Tuning a nanobody against a Nitrosopumilus cupin

The target is a putative Cupin 2 conserved barrel domain protein from Nitrosopumilus, possibly a single domain of it. The site spans strands and loops of the barrel.

Target sequence: MKNHPFDFHGSQFTIKVLSSESSNRYTVLDILHAPNIGPAAHQHPAGPETFHIVEGNYEFFLNGESIVAKAGDTVCVPTGALHRFVTGEKGGHAIVISPPNLEFYFWEVSKLLSERKVPFEEESEIGKKYGQIFSDGSKHWD

Starting nanobody, 114 residues: DVQLQESGGGLVQAGGSLRLSCAASGSISSFNTIGWWRQAPGKEREFVARISKGRNIRLADSVKGRFTISIDSAENTLALQMNRLKPEDTAVYYCFALRGKFYWGQGTQVTVSS

The two are predicted to dock like this:
């Protein structure tokens, strides 16, 4: 699981720090995002989420505002804040410090996606288990 | 390193068809994502179609029902079948692959005349 790259909706995720290693305080993900892609709007009740942009461009939608971030920028999503993002035309590379147990949402869904199509409603139910709370499925990794 | 080479572009009348191919060095089945993006003059590059691991296919709404994406395992190529072409489909079409890092082809021009 740790340091083993896996596919998630066409992007490459690698877990760099498990929640068990941080005494259940956070997880760290290394993500290569495909171009022009991003999650449906969602929130994390378990803690803040910080994106450090290594490469590419990201547009974040957070607290009713659009924030453009590029290499070297850092974006903090406060606990419970509704947000999404979309990568630019060249994709992106980010280091993401996420609330605890979120790595299991990505891992569990990636396993299912490797075997079959996964309806958004099923993915959303898995998200609830691990602190990924979607508002709806609009634009979800499409 | 992965090398991508597009082919099959050209000039076609509106309503016509073209088939693009992307040859890849290395097994296409090993890629997280392989697909097609396009860039019209004066516009930003935009998504057209992709295949992810598990044969998960996505198409942009603007091309659904007209374009088909597929892999030819015997030739190790990605294909884009483009039917009922419109002048708005005029662009340079780029092959993209993700496997440990990002790979882009040099592009092939598609021009749709009215």
């Amino acid at each position: 699981m740790k340091n083993h790259p896996f596919d998630f909706h066409g992007s490459q995720f690698t877990i760099k720090v498990l929640s068990s290693e941080s005494s259940n305080r956070y997880t760290v993900l290394d993500i290569l995002h495909a171009p022009n892609i991003g999650p449906a709007a969602h929130q994390h009740p378990a803690g803040p989420e910080t994106f450090h942009i290594v490469e590419g461009n990201y547009e974040f939608f957070l607290n009713g505002e659009s924030i453009v971030a590029k290499a070297g920028d850092t974006v903090c999503v406060p606990t419970g804040a509704l947000h999404r993002f979309v990568t630019g035309e060249k994709g992106g590379h980010a280091i993401v410090i996420s609330p605890p147990n979120l790595e299991f949402y990505f891992w569990e869904v990636s396993k299912l996606l490797s075997e079959r199509k996964v309806p958004f409603e099923e993915e959303s139910e898995i998200g609830k288990k691990y602190g990924q709370i979607f508002s709806d499925g609009s634009k979800h990794w499409d | 390193d992965v090398q991508l080479q597009e082919s099959g572009g050209g000039l076609v009348q509106a309503g016509g068809s073209l088939r693009l191919s992307c040859a890849a060095s290395g097994s296409i089945s090993s890629f997280n994502t392989i697909g097609w993006w396009r860039q019209a003059p004066g516009k930003e590059r935009e998504f057209v179609a992709r295949i992810s691991k598990g044969r998960n296919i996505r198409l942009a709404d603007s091309v659904k029902g007209r374009f088909t994406i597929s892999i030819d395992s015997a030739e190790n190529t990605l294909a884009l079948q483009m039917n009922r072409l419109k002048p708005e489909d005029t662009a340079v079409y780029y092959c993209f692959a993700l496997r440990g890092k990002f790979y882009w082809g040099q592009g092939t021009q598609v021009t749709v005349s009215s």

Nothing here is measured: structures and binding effects alike are computed. Numbering is sequential along each chain. Mutations are always in the binder, and the parent is the best design so far.

Binder R50 (CDR2) hydrogen-bonds to target W141's backbone, S52 grazes D7, H9 and G10, and F102 (CDR3) packs against L32, H33, G91 and G92. What happens to affinity with R to S at position 50, S to T at 52 and F to Y at 102?

Result: Predicted affinity falls sharply, and no reliable complex emerges. The three mutations cannot be judged separately.

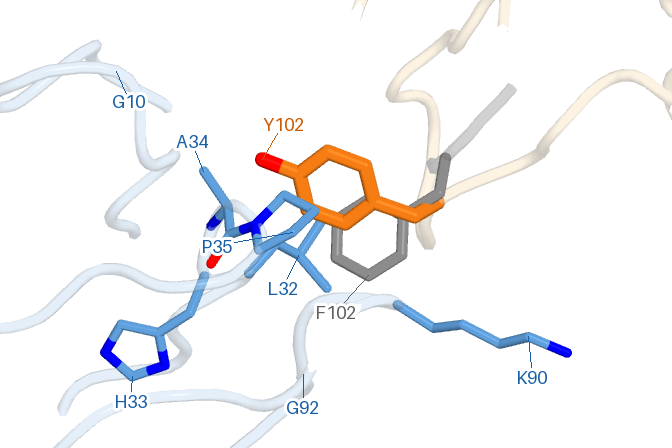
F to Y at 102 near target L32, H33 and P35, with the old side chain gray, the new one orange and target residues blue. Dashes in these pictures mark polar contacts in a single prediction; only those that persist from model to model count as bonds in the text.

Binder I57 (CDR2) has no lasting contact, while L98 (CDR3) rests on target S11 and L32. How do I to E at position 57 and L to Y at 98 affect complex formation?

Result: It is predicted to be strongly disfavoured, with no settled placement. Tyrosine may crowd leucine's space, though the added charge could also matter.

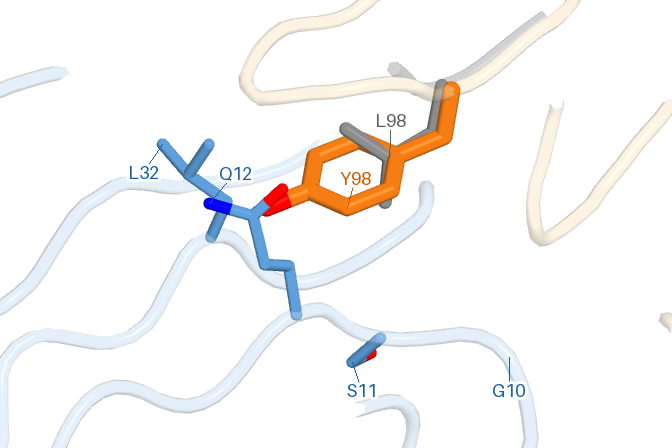
L to Y at 98, overlaid on the parent's pose, near target S11, Q12 and L32.

Binder N32 (CDR1) hydrogen-bonds to target D7 and contacts Q12, and R58 (CDR2) brushes W141. Do N to Q at position 32, R to D at 58 and L to F at 98 make a stronger binder or a weaker one?

Result: A much weaker one is predicted, with no dependable pose. A ring at 98 is again a suspect, but never acts alone.

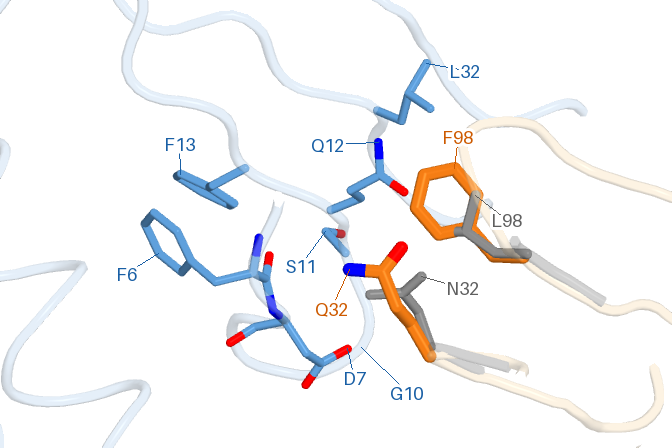
L to F at 98 and N to Q at 32, overlaid on the parent's pose, near target D7, Q12 and L32.

Binder G54 (CDR2) skims target S114, and G100 (CDR3) bonds to Q12 through its backbone. Would G to Q at position 54 with G to F at 100 bind less well than the parent?

Result: No, it is predicted to bind far better, and becomes the parent. Q54 hydrogen-bonds to target D7 and meets L113, while F100 keeps the backbone bond and packs against P5. A backbone bond to target E89 passes from binder R45 to F47. Both new side chains plausibly fill space that glycine leaves empty.

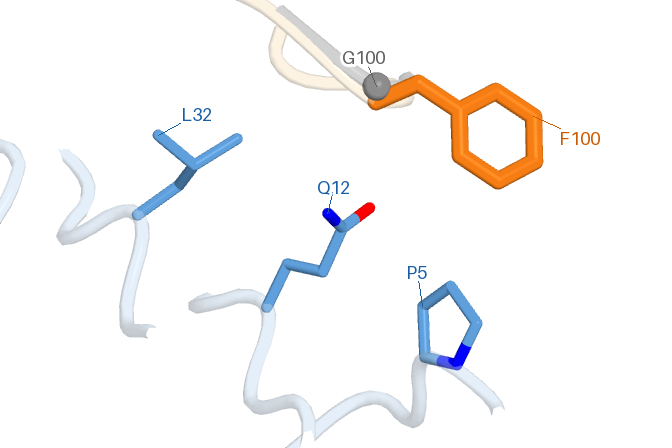
G to F at 100 beside target P5, Q12 and L32.

Binder T33 (CDR1) hydrogen-bonds to target G10's backbone and sits against A34. What does T to G at position 33 do to affinity?

Result: Computed affinity drops steeply, leaving no trustworthy pose. Glycine has neither hydroxyl nor methyl, and may also loosen the loop.

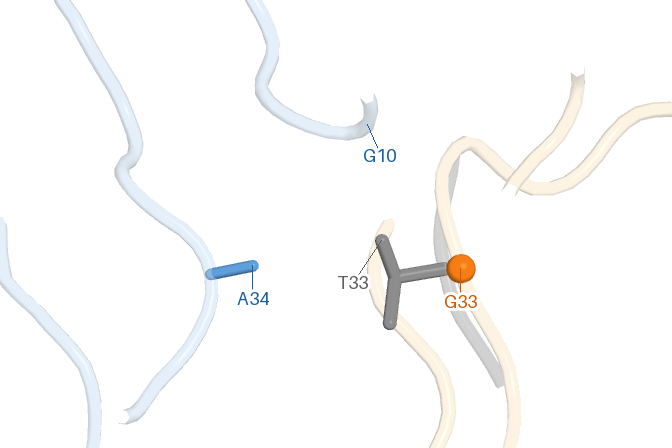
T to G at 33, overlaid on the parent's pose, near target G10 and A34.

Binder Q54 engages target D7 and L113, L98 contacts L32 and A34, and F102 covers L32 and G92. What is the outcome of Q to L at position 54, L to T at 98 and F to I at 102?

Result: Complex formation is predicted to be heavily disfavoured, and the placement is uncertain. Losing a polar amide and shrinking two hydrophobic side chains could each contribute.

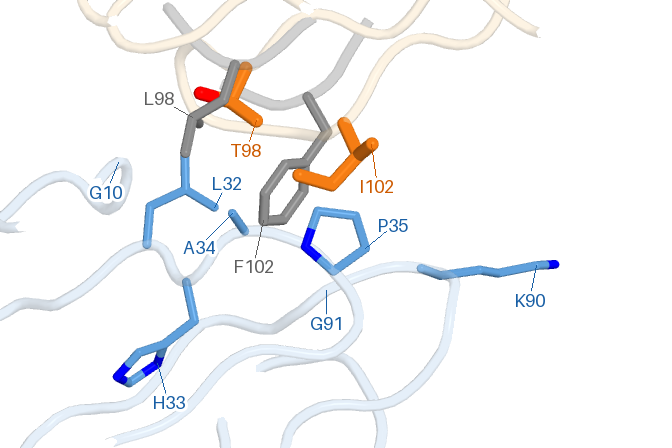
F to I at 102 and L to T at 98 near target L32, H33 and A34.

Binder S52 just reaches target G10. Is the variant with S to N at position 52 stronger or weaker than the parent?

Result: Stronger, by prediction, and it is the new parent. N52 lightly touches target H9 and G10, too little to explain the gain clearly.

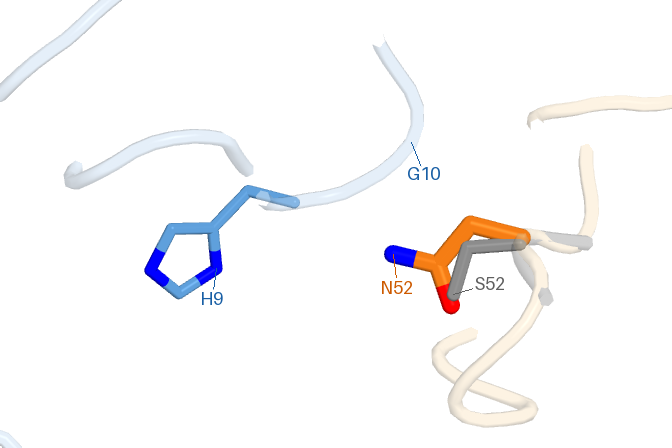
S to N at 52 beside target H9 and G10.

Binder N32 now hydrogen-bonds to target D7 and the S11 backbone, while F102 lies against L32, H33 and G92. Would N to R at position 32 with F to Q at 102 bind less well?

Result: Yes, far less well in the model, which finds no convincing arrangement. Arginine may be too long despite the acidic D7, and glutamine gives up the aromatic surface.

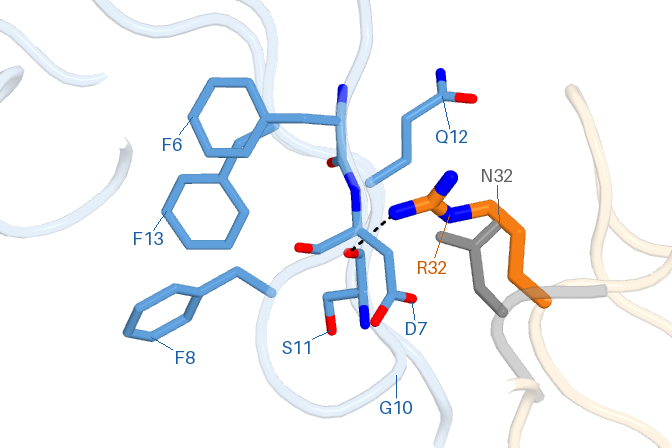
N to R at 32 near target D7, G10 and S11.

Binder I57 still lacks a steady partner, and R58 bonds to the backbones of target N36 and D142. What happens to affinity with I to T at position 57 and R to K at 58?

Result: Predicted affinity holds about steady, so the parent stays. T57 remains unengaged. K58 loses the N36 bond but forms a salt bridge with D142, perhaps an even trade.

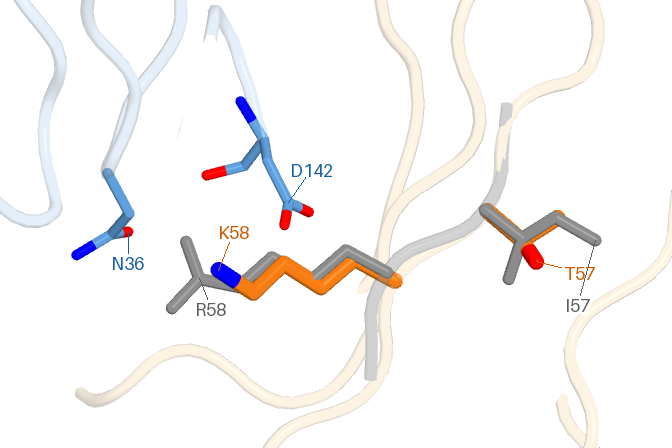
R to K at 58 and I to T at 57, with target N36 and D142.

Binder T33 holds target G10 and A34, N52 grazes H9 and G10, and F96 (CDR3) packs against P35. How does complex formation respond to T to N at position 33, N to F at 52 and F to G at 96?

Result: It is predicted to be strongly disfavoured, with no reliable pose. Altered fit around target G10 or lost packing on P35 could be responsible.

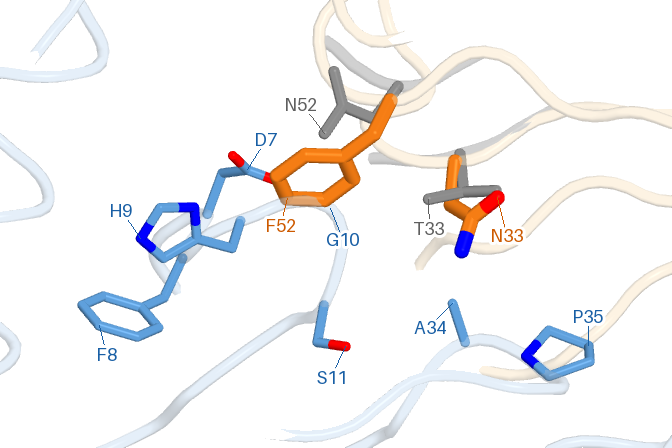
N to F at 52 and T to N at 33, overlaid on the parent's pose, near target H9, G10 and A34.

Binder N32 sits against target G10 and S11, bonding to D7 and the S11 backbone. Does N to H at position 32 give a stronger binder or a weaker one?

Result: A weaker one is predicted. H32 keeps the D7 bond and adds one to Q12, but the S11 backbone bond disappears, as does binder L98's contact with S11. The compact amide apparently fits better than the ring.

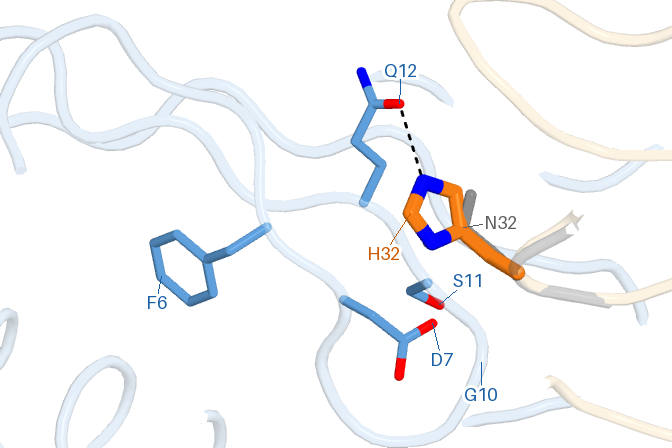
N to H at 32 near target D7, S11 and Q12.

Binder F31 (CDR1) makes no steady contact, R58 holds target N36 and D142, and F102 covers L32, H33 and G92. Would F to L at position 31, R to K at 58 and F to Y at 102 bind less well?

Result: No, this variant is predicted to bind better, and all three mutations carry forward. L31 stays unengaged, K58 rests on target N36, and Y102 hydrogen-bonds to the H33 backbone. Binder F47 and R50 gain contacts with P35, while W37 releases P35 and N36. Tyrosine's hydroxyl may help, though its effect is not isolated. Its presence here suggests that the first variant suffered from its other mutations.

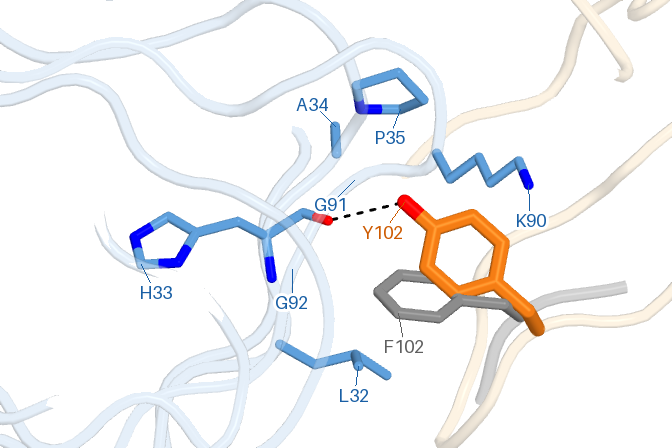
F to Y at 102 near target L32, H33 and G92.

Binder R50 now bonds to the backbones of target P35, N36 and D142, and packs against P35 and I37. What does R to N at position 50 do to affinity?

Result: Predicted affinity falls sharply. N50 only skims P35 and binder F47 loses its packing there, which new bonds from Q54 and K58 do not offset. Asparagine probably lacks arginine's reach and array of hydrogen-bond donors.

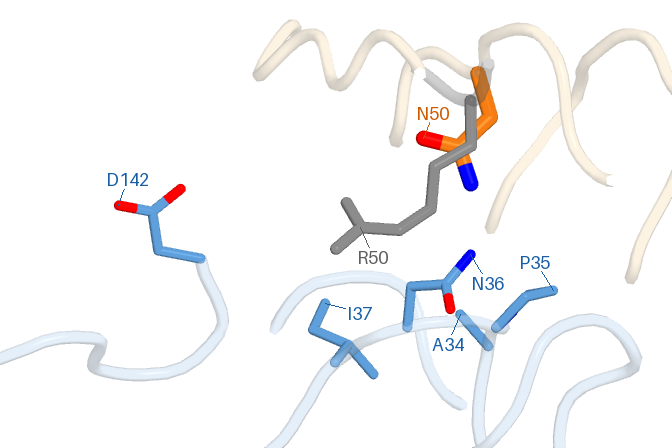
R to N at 50 near target P35, N36, I37 and D142.

Binder T33 retains its G10 backbone bond and A34 contact on the target. How does T to L at position 33 affect complex formation?

Result: It is predicted to be greatly disfavoured. L33 makes only glancing contact, and binder F47 and R50 lose interactions with target P35. Since glycine also fares badly, the spot seems to need both small size and a hydroxyl.

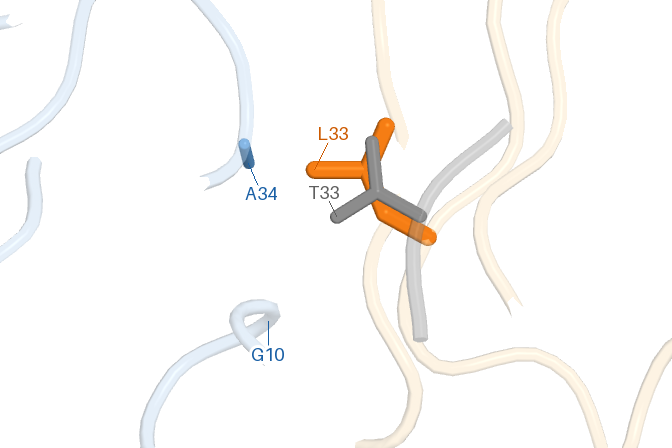
T to L at 33 beside target G10 and A34.

Binder Y102 hydrogen-bonds to target H33's backbone. Is the variant with Y to L at position 102 stronger or weaker?

Result: Much weaker, as modelled. L102 contacts target K90 instead, and binder F47 and R50 lose packing on P35, although W37 and Q54 regain contacts. Both ring and hydroxyl are gone, and either may matter.

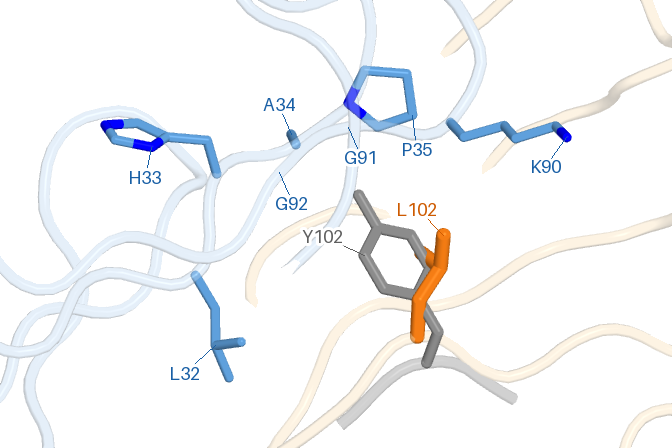
Y to L at 102 near target L32, H33 and K90.

Binder R50 grips target P35, N36, I37 and D142, Q54 now only brushes D7, H9, G10 and L113, and F100 engages P5 and Q12. Would R to M at position 50, Q to I at 54 and F to G at 100 bind less well?

Result: Yes, predicted binding is far poorer, with no credible pose. Methionine cannot supply arginine's hydrogen bonds and glycine removes the packing on P5, but the blame cannot be divided.

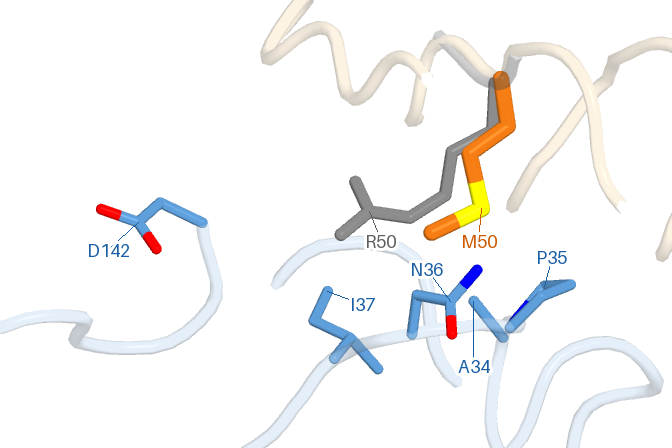
R to M at 50, overlaid on the parent's pose, near target P35, N36 and D142.

The best design is therefore the last parent, carrying L31, N52, Q54, K58, F100 and Y102. It is predicted to bind far better than the start, with a confidently modelled interface.

Final sequence: DVQLQESGGGLVQAGGSLRLSCAASGSISSLNTIGWWRQAPGKEREFVARINKQRNIKLADSVKGRFTISIDSAENTLALQMNRLKPEDTAVYYCFALRFKYYWGQGTQVTVSS

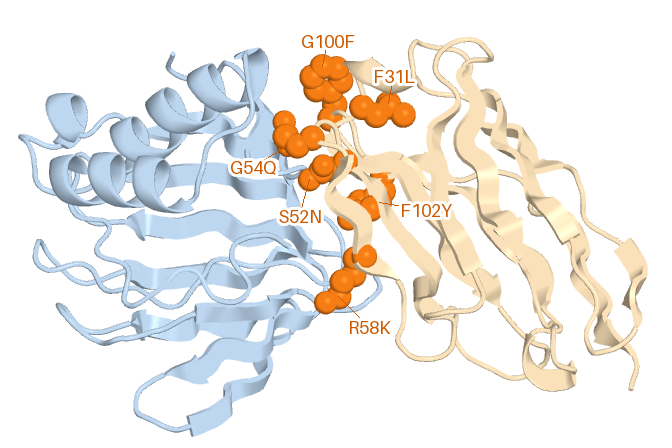
The final complex, target pale blue and binder pale orange, with side chains that differ from the start as orange spheres.

The predictions favour compact polar binder residues facing the target's D7 to S11 stretch: N32, T33 and N52, the last bonding to the H9 backbone in the final model. They favour the long, hydrogen-donating R50 for the backbones of target P35, N36 and D142, and an aromatic residue at 102, with tyrosine reaching target H33. Binder F47 and F96 cover target P35, and L98 covers L32. Q54 and F100 are favoured as a pair over glycines, while positions 31, 57 and 58 appear more tolerant.

The predictions argue against shortening R50, replacing T33 with glycine or leucine, putting histidine at 32, or removing the ring at 102. Replacing L98 also looks risky, though that evidence comes only from combined mutations.